The binder covers a mostly helical face of its target, a ClbS/DfsB family four-helix bundle protein from a Chloroflexia bacterium, along with the target's extended N-terminal tail. It is a 66-residue minibinder built from strands and loops. Nothing described here has been made or tested, and all structures and binding effects are predictions.

Target sequence: MTEAQPGPANKAELLDDVKKRWNAFVVYVDSLPREQWTAPADPAGWTVSDHVTHVTAWDQAVVELFRDRTPQQRTLGVSDAAWASGMDAINEEVRQRTMGRSIGTVKSERDATFAALLKHVSGFSDDDLERPGGEFGLEEGETCLREVLVGYLGGHYDEHRKHMATIVEG

Starting binder sequence: MREDFSLDVRLPDGREIRISYRDGRLYREEGDRRYPIRGYLFRFSPFFILIIVFLENRWYYISAER

Here is the predicted structure of the unmutated complex.
């Protein structure tokens, strides 16, 4: 049995949600000693550092999509084969491309990318947020931009934070 | 098929519903009937999925382990 949460009702609630979940994500990972970033790995082989660079990679894909409609595949740097295969293959190629970066670089890129993304999100009107996300290149269907951004942003940050806690504590 | 699944979900008002994902589409299950619903599914990691669904004139999000 899984609990459903109501989505944010408007721009103000969306921004509050994004900032809250981003802060929780950053505070958590920045509290970890250096060795915890690179030694413990989950069953798929992802370290804390990999989870952080994964979040940054997807944030950057959204930034570039909003900026000039750059296709997500291009920003993520993922092969046609992986793109055709599905999200697990996509995310593994992203992990392979981004592994090995210094923790300082990972933190710097994480923060710069989120700042750019938040600037774009803050620029949407309430009316924009009620339009289908597909009008902004994010989602094929009829889900409004406001809710699509829950998935790409706050929901994404919160799920990776919770998962990383199980790696560190297990 | 490894993409298809069903979930039992509790809404904030305490009602329990069943949703399913089949052939790239989201449904609400009621008895032996299946009704298409609006939504989107995110698979950002090998460990969880995030599902955005429109039910009864409002949006909900659901986080589930894979």
């Amino acid at each position: 049995m899984t609990e459903a949460q109501p989505g944010p009702a408007n721009k103000a609630e969306l921004l509050d949600d994004v900032k809250k979940r981003w802060n929780a994500f950053v505070v958590y990972v920045d509290s970890l000693p250096r060795e915890q970033w690179t030694a413990p790995a989950d069953p798929a082989g992802w370290t804390v550092s990999d989870h952080v660079t994964h979040v940054t990679a997807w944030d950057q894909a959204v930034v570039e999509l909003f900026r000039d409609r750059t296709p997500q595949q291009r920003t993520l740097g993922v092969s046609d084969a992986a793109w055709a295969s599905g999200m697990d293959a996509i995310n593994e190629e992203v992990r392979q491309r981004t592994m090995g970066r210094s923790i300082g670089t990972v933190k710097s890129e994480r923060d710069a990318t989120f700042a750019a993304l938040l600037k774009h999100v803050s620029g949407f009107s309430d009316d924009d947020l009620e339009r289908p996300g597909g009008e902004f290149g994010l989602e094929e269907g009829e889900t409004c931009l406001r809710e699509v951004l829950v998935g790409y942003l706050g929901g994404h940050y919160d799920e990776h934070r919770k998962h990383m806690a199980t790696i560190v504590e297990g | 098929m490894r993409e298809d699944f069903s979930l039992d979900v509790r809404l904030p008002d305490g009602r329990e519903i069943r949703i399913s994902y089949r052939d790239g589409r989201l449904y609400r299950e009621e008895g032996d009937r299946r009704y298409p619903i609006r939504g989107y599914l995110f698979r950002f990691s090998p460990f969880f999925i995030l599902i955005i669904v429109f039910l009864e004139n409002r949006w909900y999000y659901i986080s589930a382990e894979r």

Binder strands 1 and 7 form backbone hydrogen bonds with the target's tail, between Thr2 and Gly7. Strands 5 and 6 lie across the helical surface from target Glu147 to His160, and the loop between them reaches target Trp46, Trp58 and Asn91. Each variant is made from, and compared with, the best design so far, called the working design.

## Variant 1: Y60H

Binder Tyr60, on strand 7, rests against Ala4, Gln5 and Pro6 of the target's tail. In the modelled complex, the Y60H variant is predicted to bind less favorably than the working design.

Histidine keeps Ala4 and Gln5 but loses Pro6. Binder Trp59 also loses its backbone hydrogen bond to target Gly7, although the binder's C-terminal end finds new contacts with Thr2. The smaller, more polar ring probably supports the tail less well. Tyr60 stays.

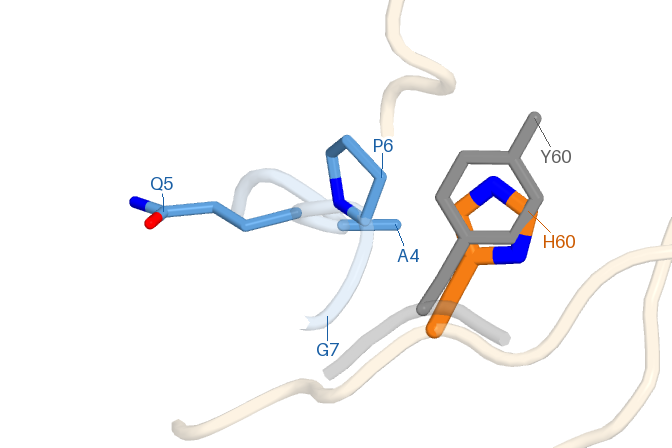
Y60H beside target Ala4, Gln5, Pro6 and Gly7, with the old side chain in gray, the new one in orange and target residues in blue. Dashes in these pictures mark polar contacts in a single prediction; the text goes by what most predictions agree on, which may be fewer bonds.

## Variant 2: F42Y and F48E

Binder Phe42, on strand 5, covers target Val148, Gly151 and Tyr152, while Phe48, on strand 6, lies against Glu159 and His160. Following F42Y and F48E, the binder is predicted to hold the target far less tightly.

The variant has no reliable placement on the target. Glutamate at 48 would replace a ring with a negative charge beside Glu159, a plausible liability, but the added hydroxyl at 42 could also contribute. Both mutations are dropped.

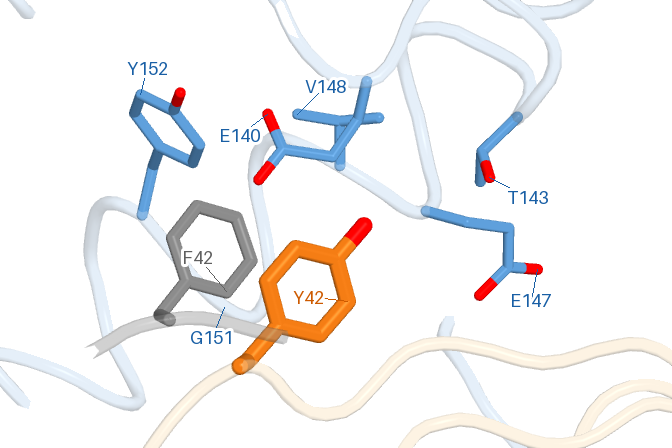
F42Y with target Glu140, Thr143, Glu147, Val148, Gly151 and Tyr152.

## Variant 3: F42W, S45N and R58W

F42W enlarges the ring over target Val148, Gly151 and Tyr152. S45N changes a loop serine that grazes target Asp88, Asn91 and His160, and R58W replaces a strand 7 arginine that just reaches Pro6. Predicted affinity falls sharply.

The modelled complex is too uncertain to give contacts. Tryptophan may be too bulky for the space over Gly151, though its effect cannot be separated from the others. None is kept.

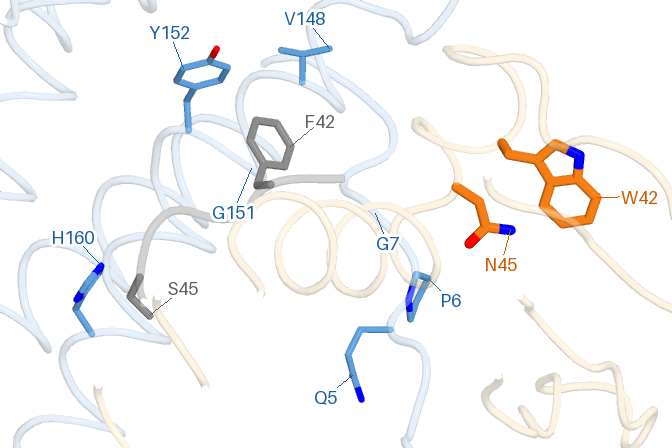
F42W and S45N, laid onto the earlier design's pose, with target residues including Val148, Gly151, Tyr152 and His160.

## Variant 4: L50Y

Binder Leu50, on strand 6, sits over target Gly151 and Gly155, where the lack of side chains exposes the helix backbone. After L50Y, the binder is expected to lose affinity relative to the working design.

Tyrosine keeps those contacts, reaches target Val150 and hydrogen bonds to Arg21, so the contacts do not explain the loss. A compact aliphatic side chain may simply fit this flat patch better. Leu50 stays.

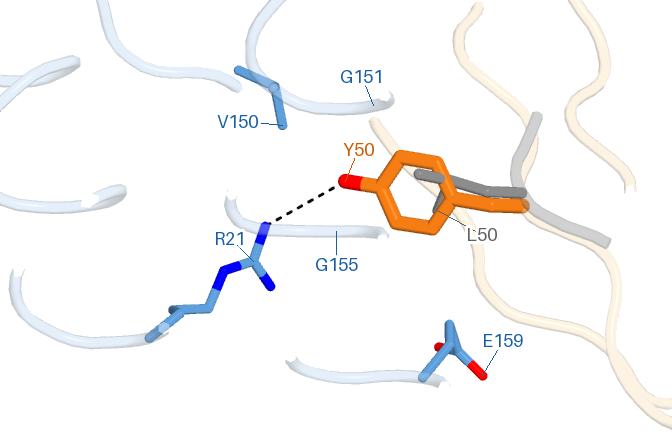
L50Y with target Arg21, Val150, Gly151, Gly155 and Glu159.

## Variant 5: E16R and R43K

Binder Glu16, on strand 2, touches target Met1, and loop residue Arg43 leans on Met87. The variant carrying E16R and R43K is computed to bind about as favorably as the working design.

Arg16 still touches Met1, while Lys43 only brushes Met87 and Asn91. Neither original residue has a salt bridge to the target to lose, which may explain the tolerance. The working design is unchanged.

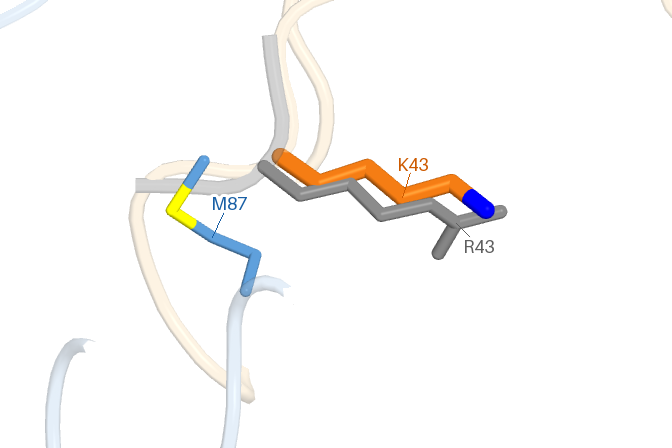
R43K beside target Met87.

## Variant 6: F44L

Binder loop residue Phe44 nestles among target Trp58, Tyr152 and His156, and its backbone hydrogen bonds to His54 and Asn91. Following F44L, the binder is predicted to bind more tightly.

Leucine preserves all these interactions. Nearby, binder Ser45 now touches target His160, and Phe48 reaches His156. A smaller, still hydrophobic side chain probably lets the loop settle closer to the helix. F44L enters the working design.

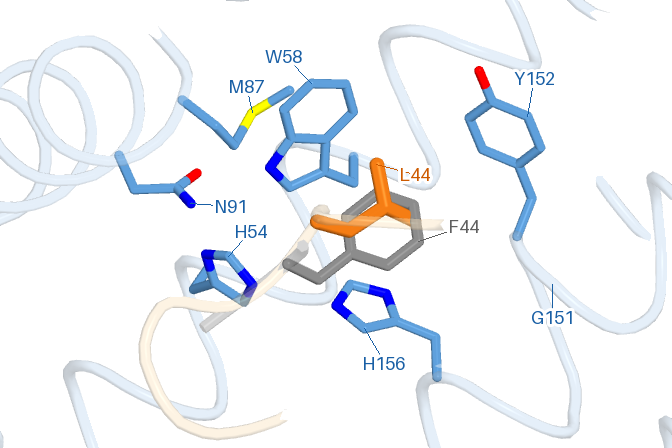
F44L among target His54, Trp58, Met87, Asn91, Gly151, Tyr152 and His156.

## Variant 7: Y60R

This mutation puts arginine in place of the binder tyrosine lying along target Ala4, Gln5 and Pro6. Computed affinity drops steeply.

No dependable binding arrangement emerges. As with histidine, the likely problem is the loss of a broad aromatic face against the tail, and this uncharged stretch offers arginine no acidic partner. Tyr60 is retained.

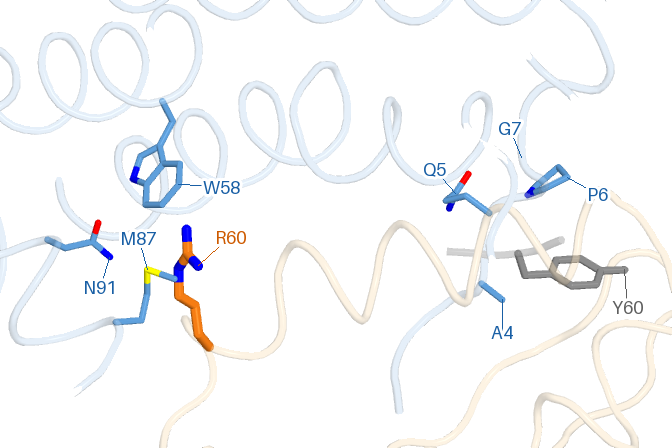
Y60R, laid onto the earlier design's pose, with target residues including Ala4, Gln5, Pro6 and Gly7.

## Variant 8: F47L and Y60E

Binder Phe47 extends from the loop into a site lined by target Asp42, Ala44, Trp46, His51 and His163, while Tyr60 lies along Ala4 to Pro6. After F47L and Y60E, the binder shows a large predicted loss in affinity.

Its position on the target becomes uncertain. Leucine may underfill the site, but the other replacements of Tyr60 are harmful on their own, so Y60E could account for the whole result. Neither mutation is kept.

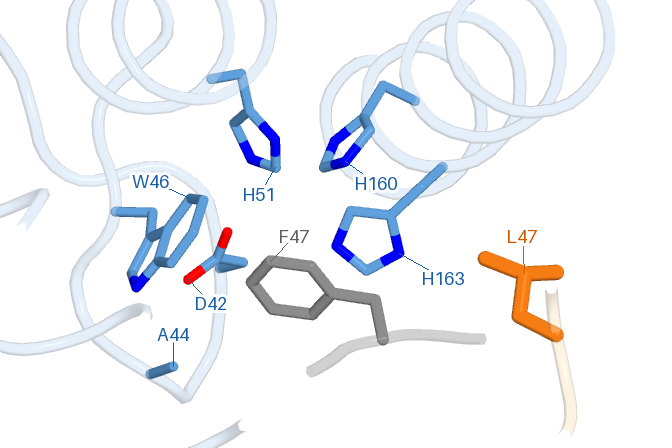
F47L, laid onto the earlier design's pose, with target Asp42, Ala44, Trp46, His51, His160 and His163.

## Variant 9: F54R and W59L

Binder Phe54, on strand 6, has no lasting contact with the target. Trp59, on strand 7, lies against target Thr143 and Glu147 and forms a backbone hydrogen bond with Gly7. The variant with F54R and W59L is predicted to bind more favorably than the working design.

Arg54 forms a salt bridge with target Glu147, despite also approaching the positive Arg146. Leu59 keeps the backbone bond and fits against Gly7 and Glu147. Binder Arg38 now pairs with Glu147 too, while Tyr60 loses touch with Pro6. Better charge pairing and a less bulky residue at 59 may both help, and their shares are unknown. Both mutations are carried forward.

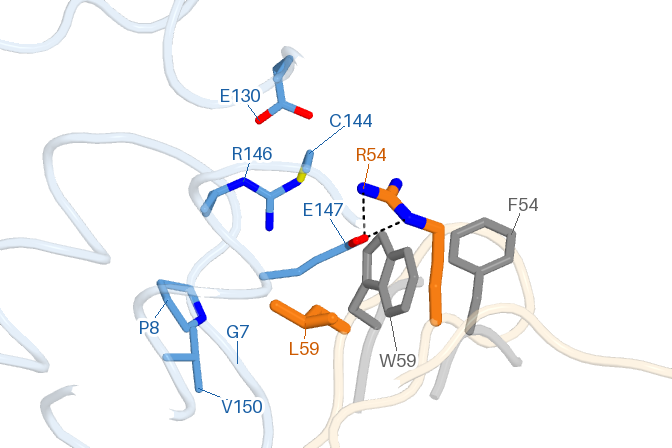
W59L and F54R with target residues including Gly7, Glu130, Arg146 and Glu147.

## Variant 10: V9W and F48Q

Binder Val9, on strand 1, touches target Ala4, and Phe48 now spans His156, Glu159 and His160. Following V9W and F48Q, the binder is expected to bind far less tightly.

The prediction yields no trustworthy complex. Tryptophan could crowd the tail where it pairs with strand 1, and glutamine gives up a ring against the histidines. Either could be responsible, and both are discarded.

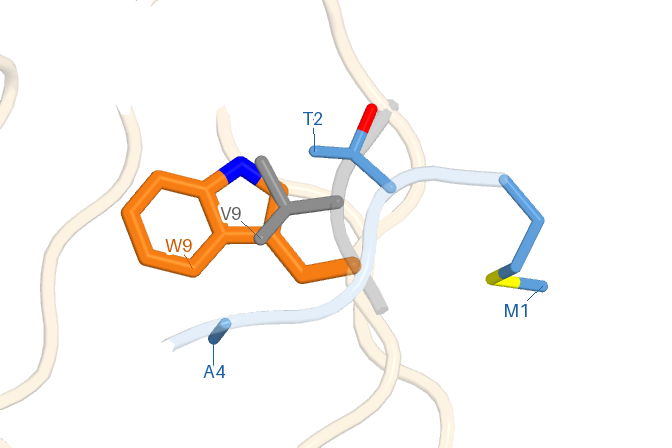
V9W beside target Met1, Thr2 and Ala4.

## Variant 11: L59R

Binder Leu59 sits against target Gly7 and Glu147, with its backbone bonded to Gly7. With L59R, predicted affinity goes down.

Arg59 keeps the backbone bond and forms a salt bridge with Glu147, but it loses the close fit against Gly7 and comes near target Arg146. Binder Arg38 switches from Glu147 to Glu142. The new arginine seems to compete for an acid that already has partners, so its salt bridge may add little. Leu59 stays.

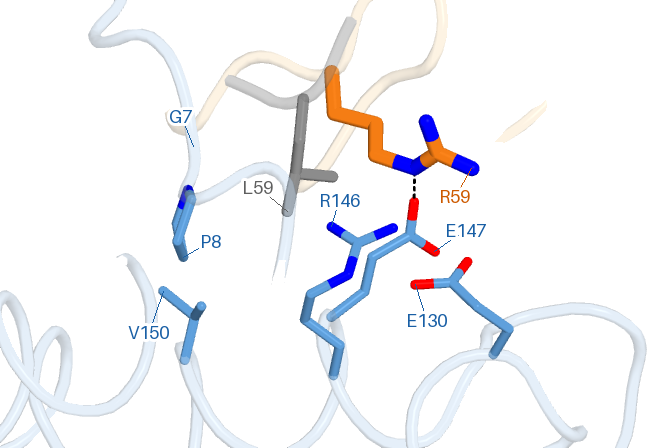
L59R with target Gly7, Pro8, Glu130, Arg146, Glu147 and Val150.

## Variant 12: S63A

Binder Ser63, on strand 7, touches target Glu159 and hydrogen bonds to it. After S63A, computed affinity is roughly level with that of the working design.

Alanine keeps the contact without the hydrogen bond, and binder Phe42 picks up target Glu140. The bond appears to be worth little, perhaps because water can satisfy the glutamate just as well. Ser63 remains.

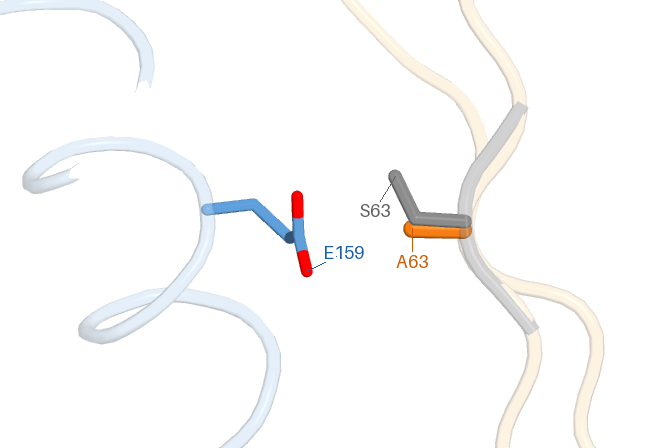
S63A beside target Glu159.

## Variant 13: F48M

Here only binder Phe48 changes, from a ring lying across target His156, Glu159 and His160 to a flexible methionine. In the modelled complex, the F48M variant is predicted to bind far less favorably than the working design.

Methionine keeps Glu159 and reaches His163, but lets go of His156 and His160. Hydrophobicity alone seems insufficient, and a flat ring against the histidines is probably what matters. That also fits the poor results of the variants with glutamate or glutamine here. Phe48 is retained.

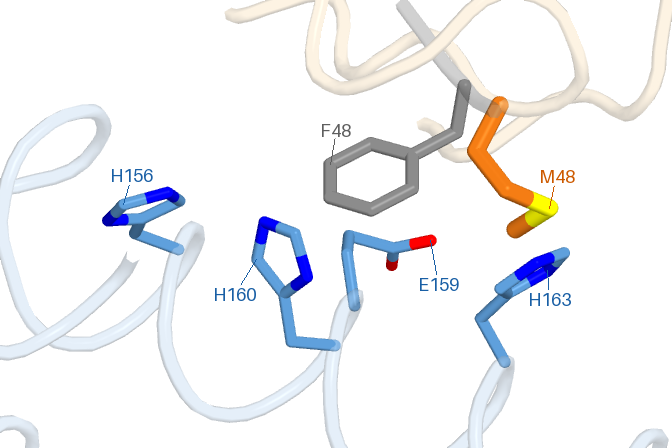
F48M with target His156, Glu159, His160 and His163.

## Variant 14: P46L

Binder Pro46, in the loop between strands 5 and 6, rests on target Trp46. Following P46L, the binder is predicted to bind less tightly.

Leucine contacts target Asp88 instead. Binder Leu44 loses Trp58, Tyr152 and its backbone hydrogen bond to Asn91, and new contacts with target Pro43, Glu159 and His163 apparently fail to compensate. Proline's rigid ring likely holds the loop in the shape that seats Leu44. Pro46 stays.

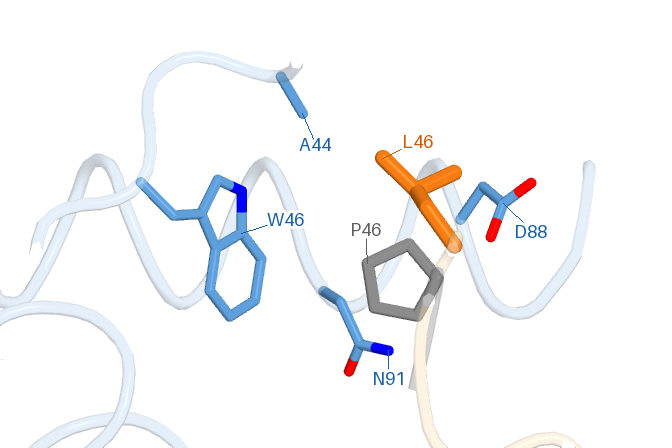
P46L with target Ala44, Trp46, Asp88 and Asn91.

## Variant 15: Y40H

Binder Tyr40, on strand 5, lies against Glu140 in a target loop. With Y40H, predicted affinity is essentially flat.

Histidine touches both Glu140 and Thr143, and binder Phe42 also reaches Glu140. This polar patch seems to accept either ring. The working design keeps Tyr40.

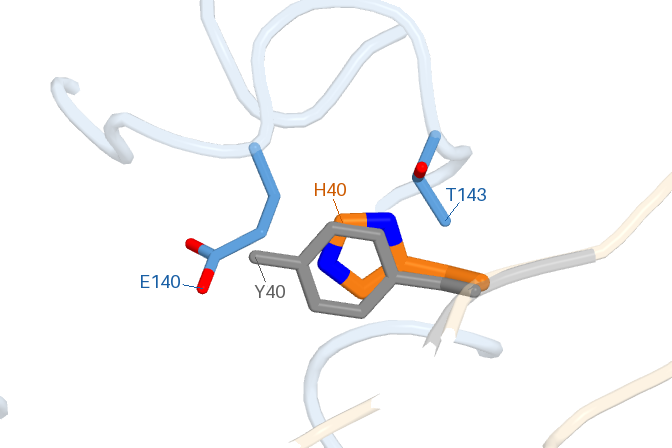
Y40H beside target Glu140 and Thr143.

## Variant 16: L26F, I49R and Y61I

Binder Leu26, on strand 3, and Ile49, on strand 6, make no persistent target contacts. Tyr61, on strand 7, touches target Gln5, Arg21 and Val150, hydrogen bonds to Gln5 and Arg21, and pairs with the backbone of Gln5. After L26F, I49R and Y61I, the binder shows a predicted gain in affinity.

Phe26 and Arg49 remain clear of the target. Ile61 gives up the side-chain hydrogen bonds, keeps the backbone pairing and fits against Gly7 and Val150. Binder Leu44 loses its backbone bond to target His54. Isoleucine favors strands and may suit the gap between tail and helix, but the other mutations could act through the binder's fold, so none can be credited alone. All three are kept.

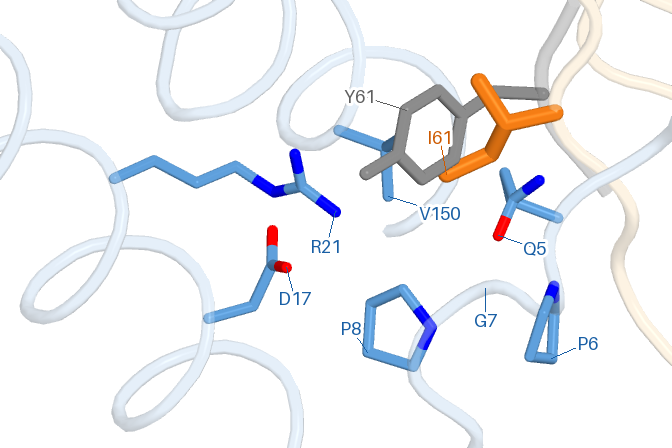
Y61I with target Gln5, Pro6, Gly7, Pro8, Asp17, Arg21 and Val150.

## The resulting design

The best design overall is variant 16, which carries L26F, F44L, I49R, F54R, W59L and Y61I. It is predicted to bind far better than the starting binder, and its interface is modelled with confidence.

Final binder sequence: MREDFSLDVRLPDGREIRISYRDGRFYREEGDRRYPIRGYLFRLSPFFRLIIVRLENRLYIISAER

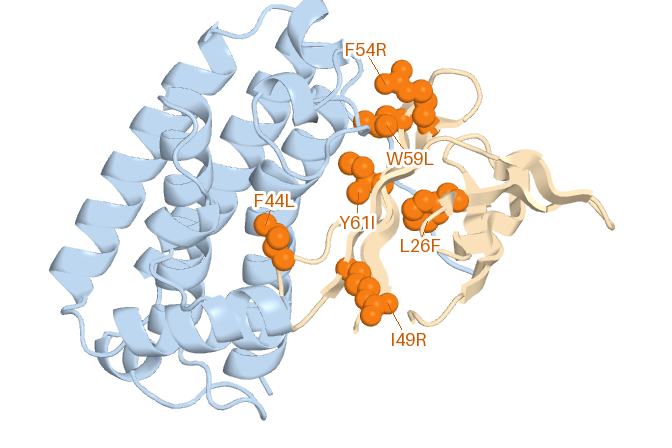
The whole final complex, with the target in pale blue, the binder in pale orange and side chains that differ from the start as orange spheres.

## What the target wants

Along the target's tail, the predictions favor backbone pairing through binder positions 8, 10, 59 and 61, with tyrosine at 60. The best design has aliphatic residues at 59 and 61, and Arg38 and Arg54 paired with target Glu147, though these features arise in combined mutations.

On the helical face, the predictions favor phenylalanine at 48 against target His156 and His160, leucine at 44 beside Trp58 and Tyr152, leucine at 50 over Gly155, and proline at 46 on Trp46. Binder Phe42 and Phe47 make broad contacts and are sensible to keep, although neither is varied alone. Positions 16, 40, 43 and 63 tolerate the substitutions tried.

The changes to avoid, by these predictions, are removing the ring at 48, putting histidine or a charged residue at 60, placing tyrosine at 50, giving up the proline at 46, and crowding target Glu147 with another arginine at 59.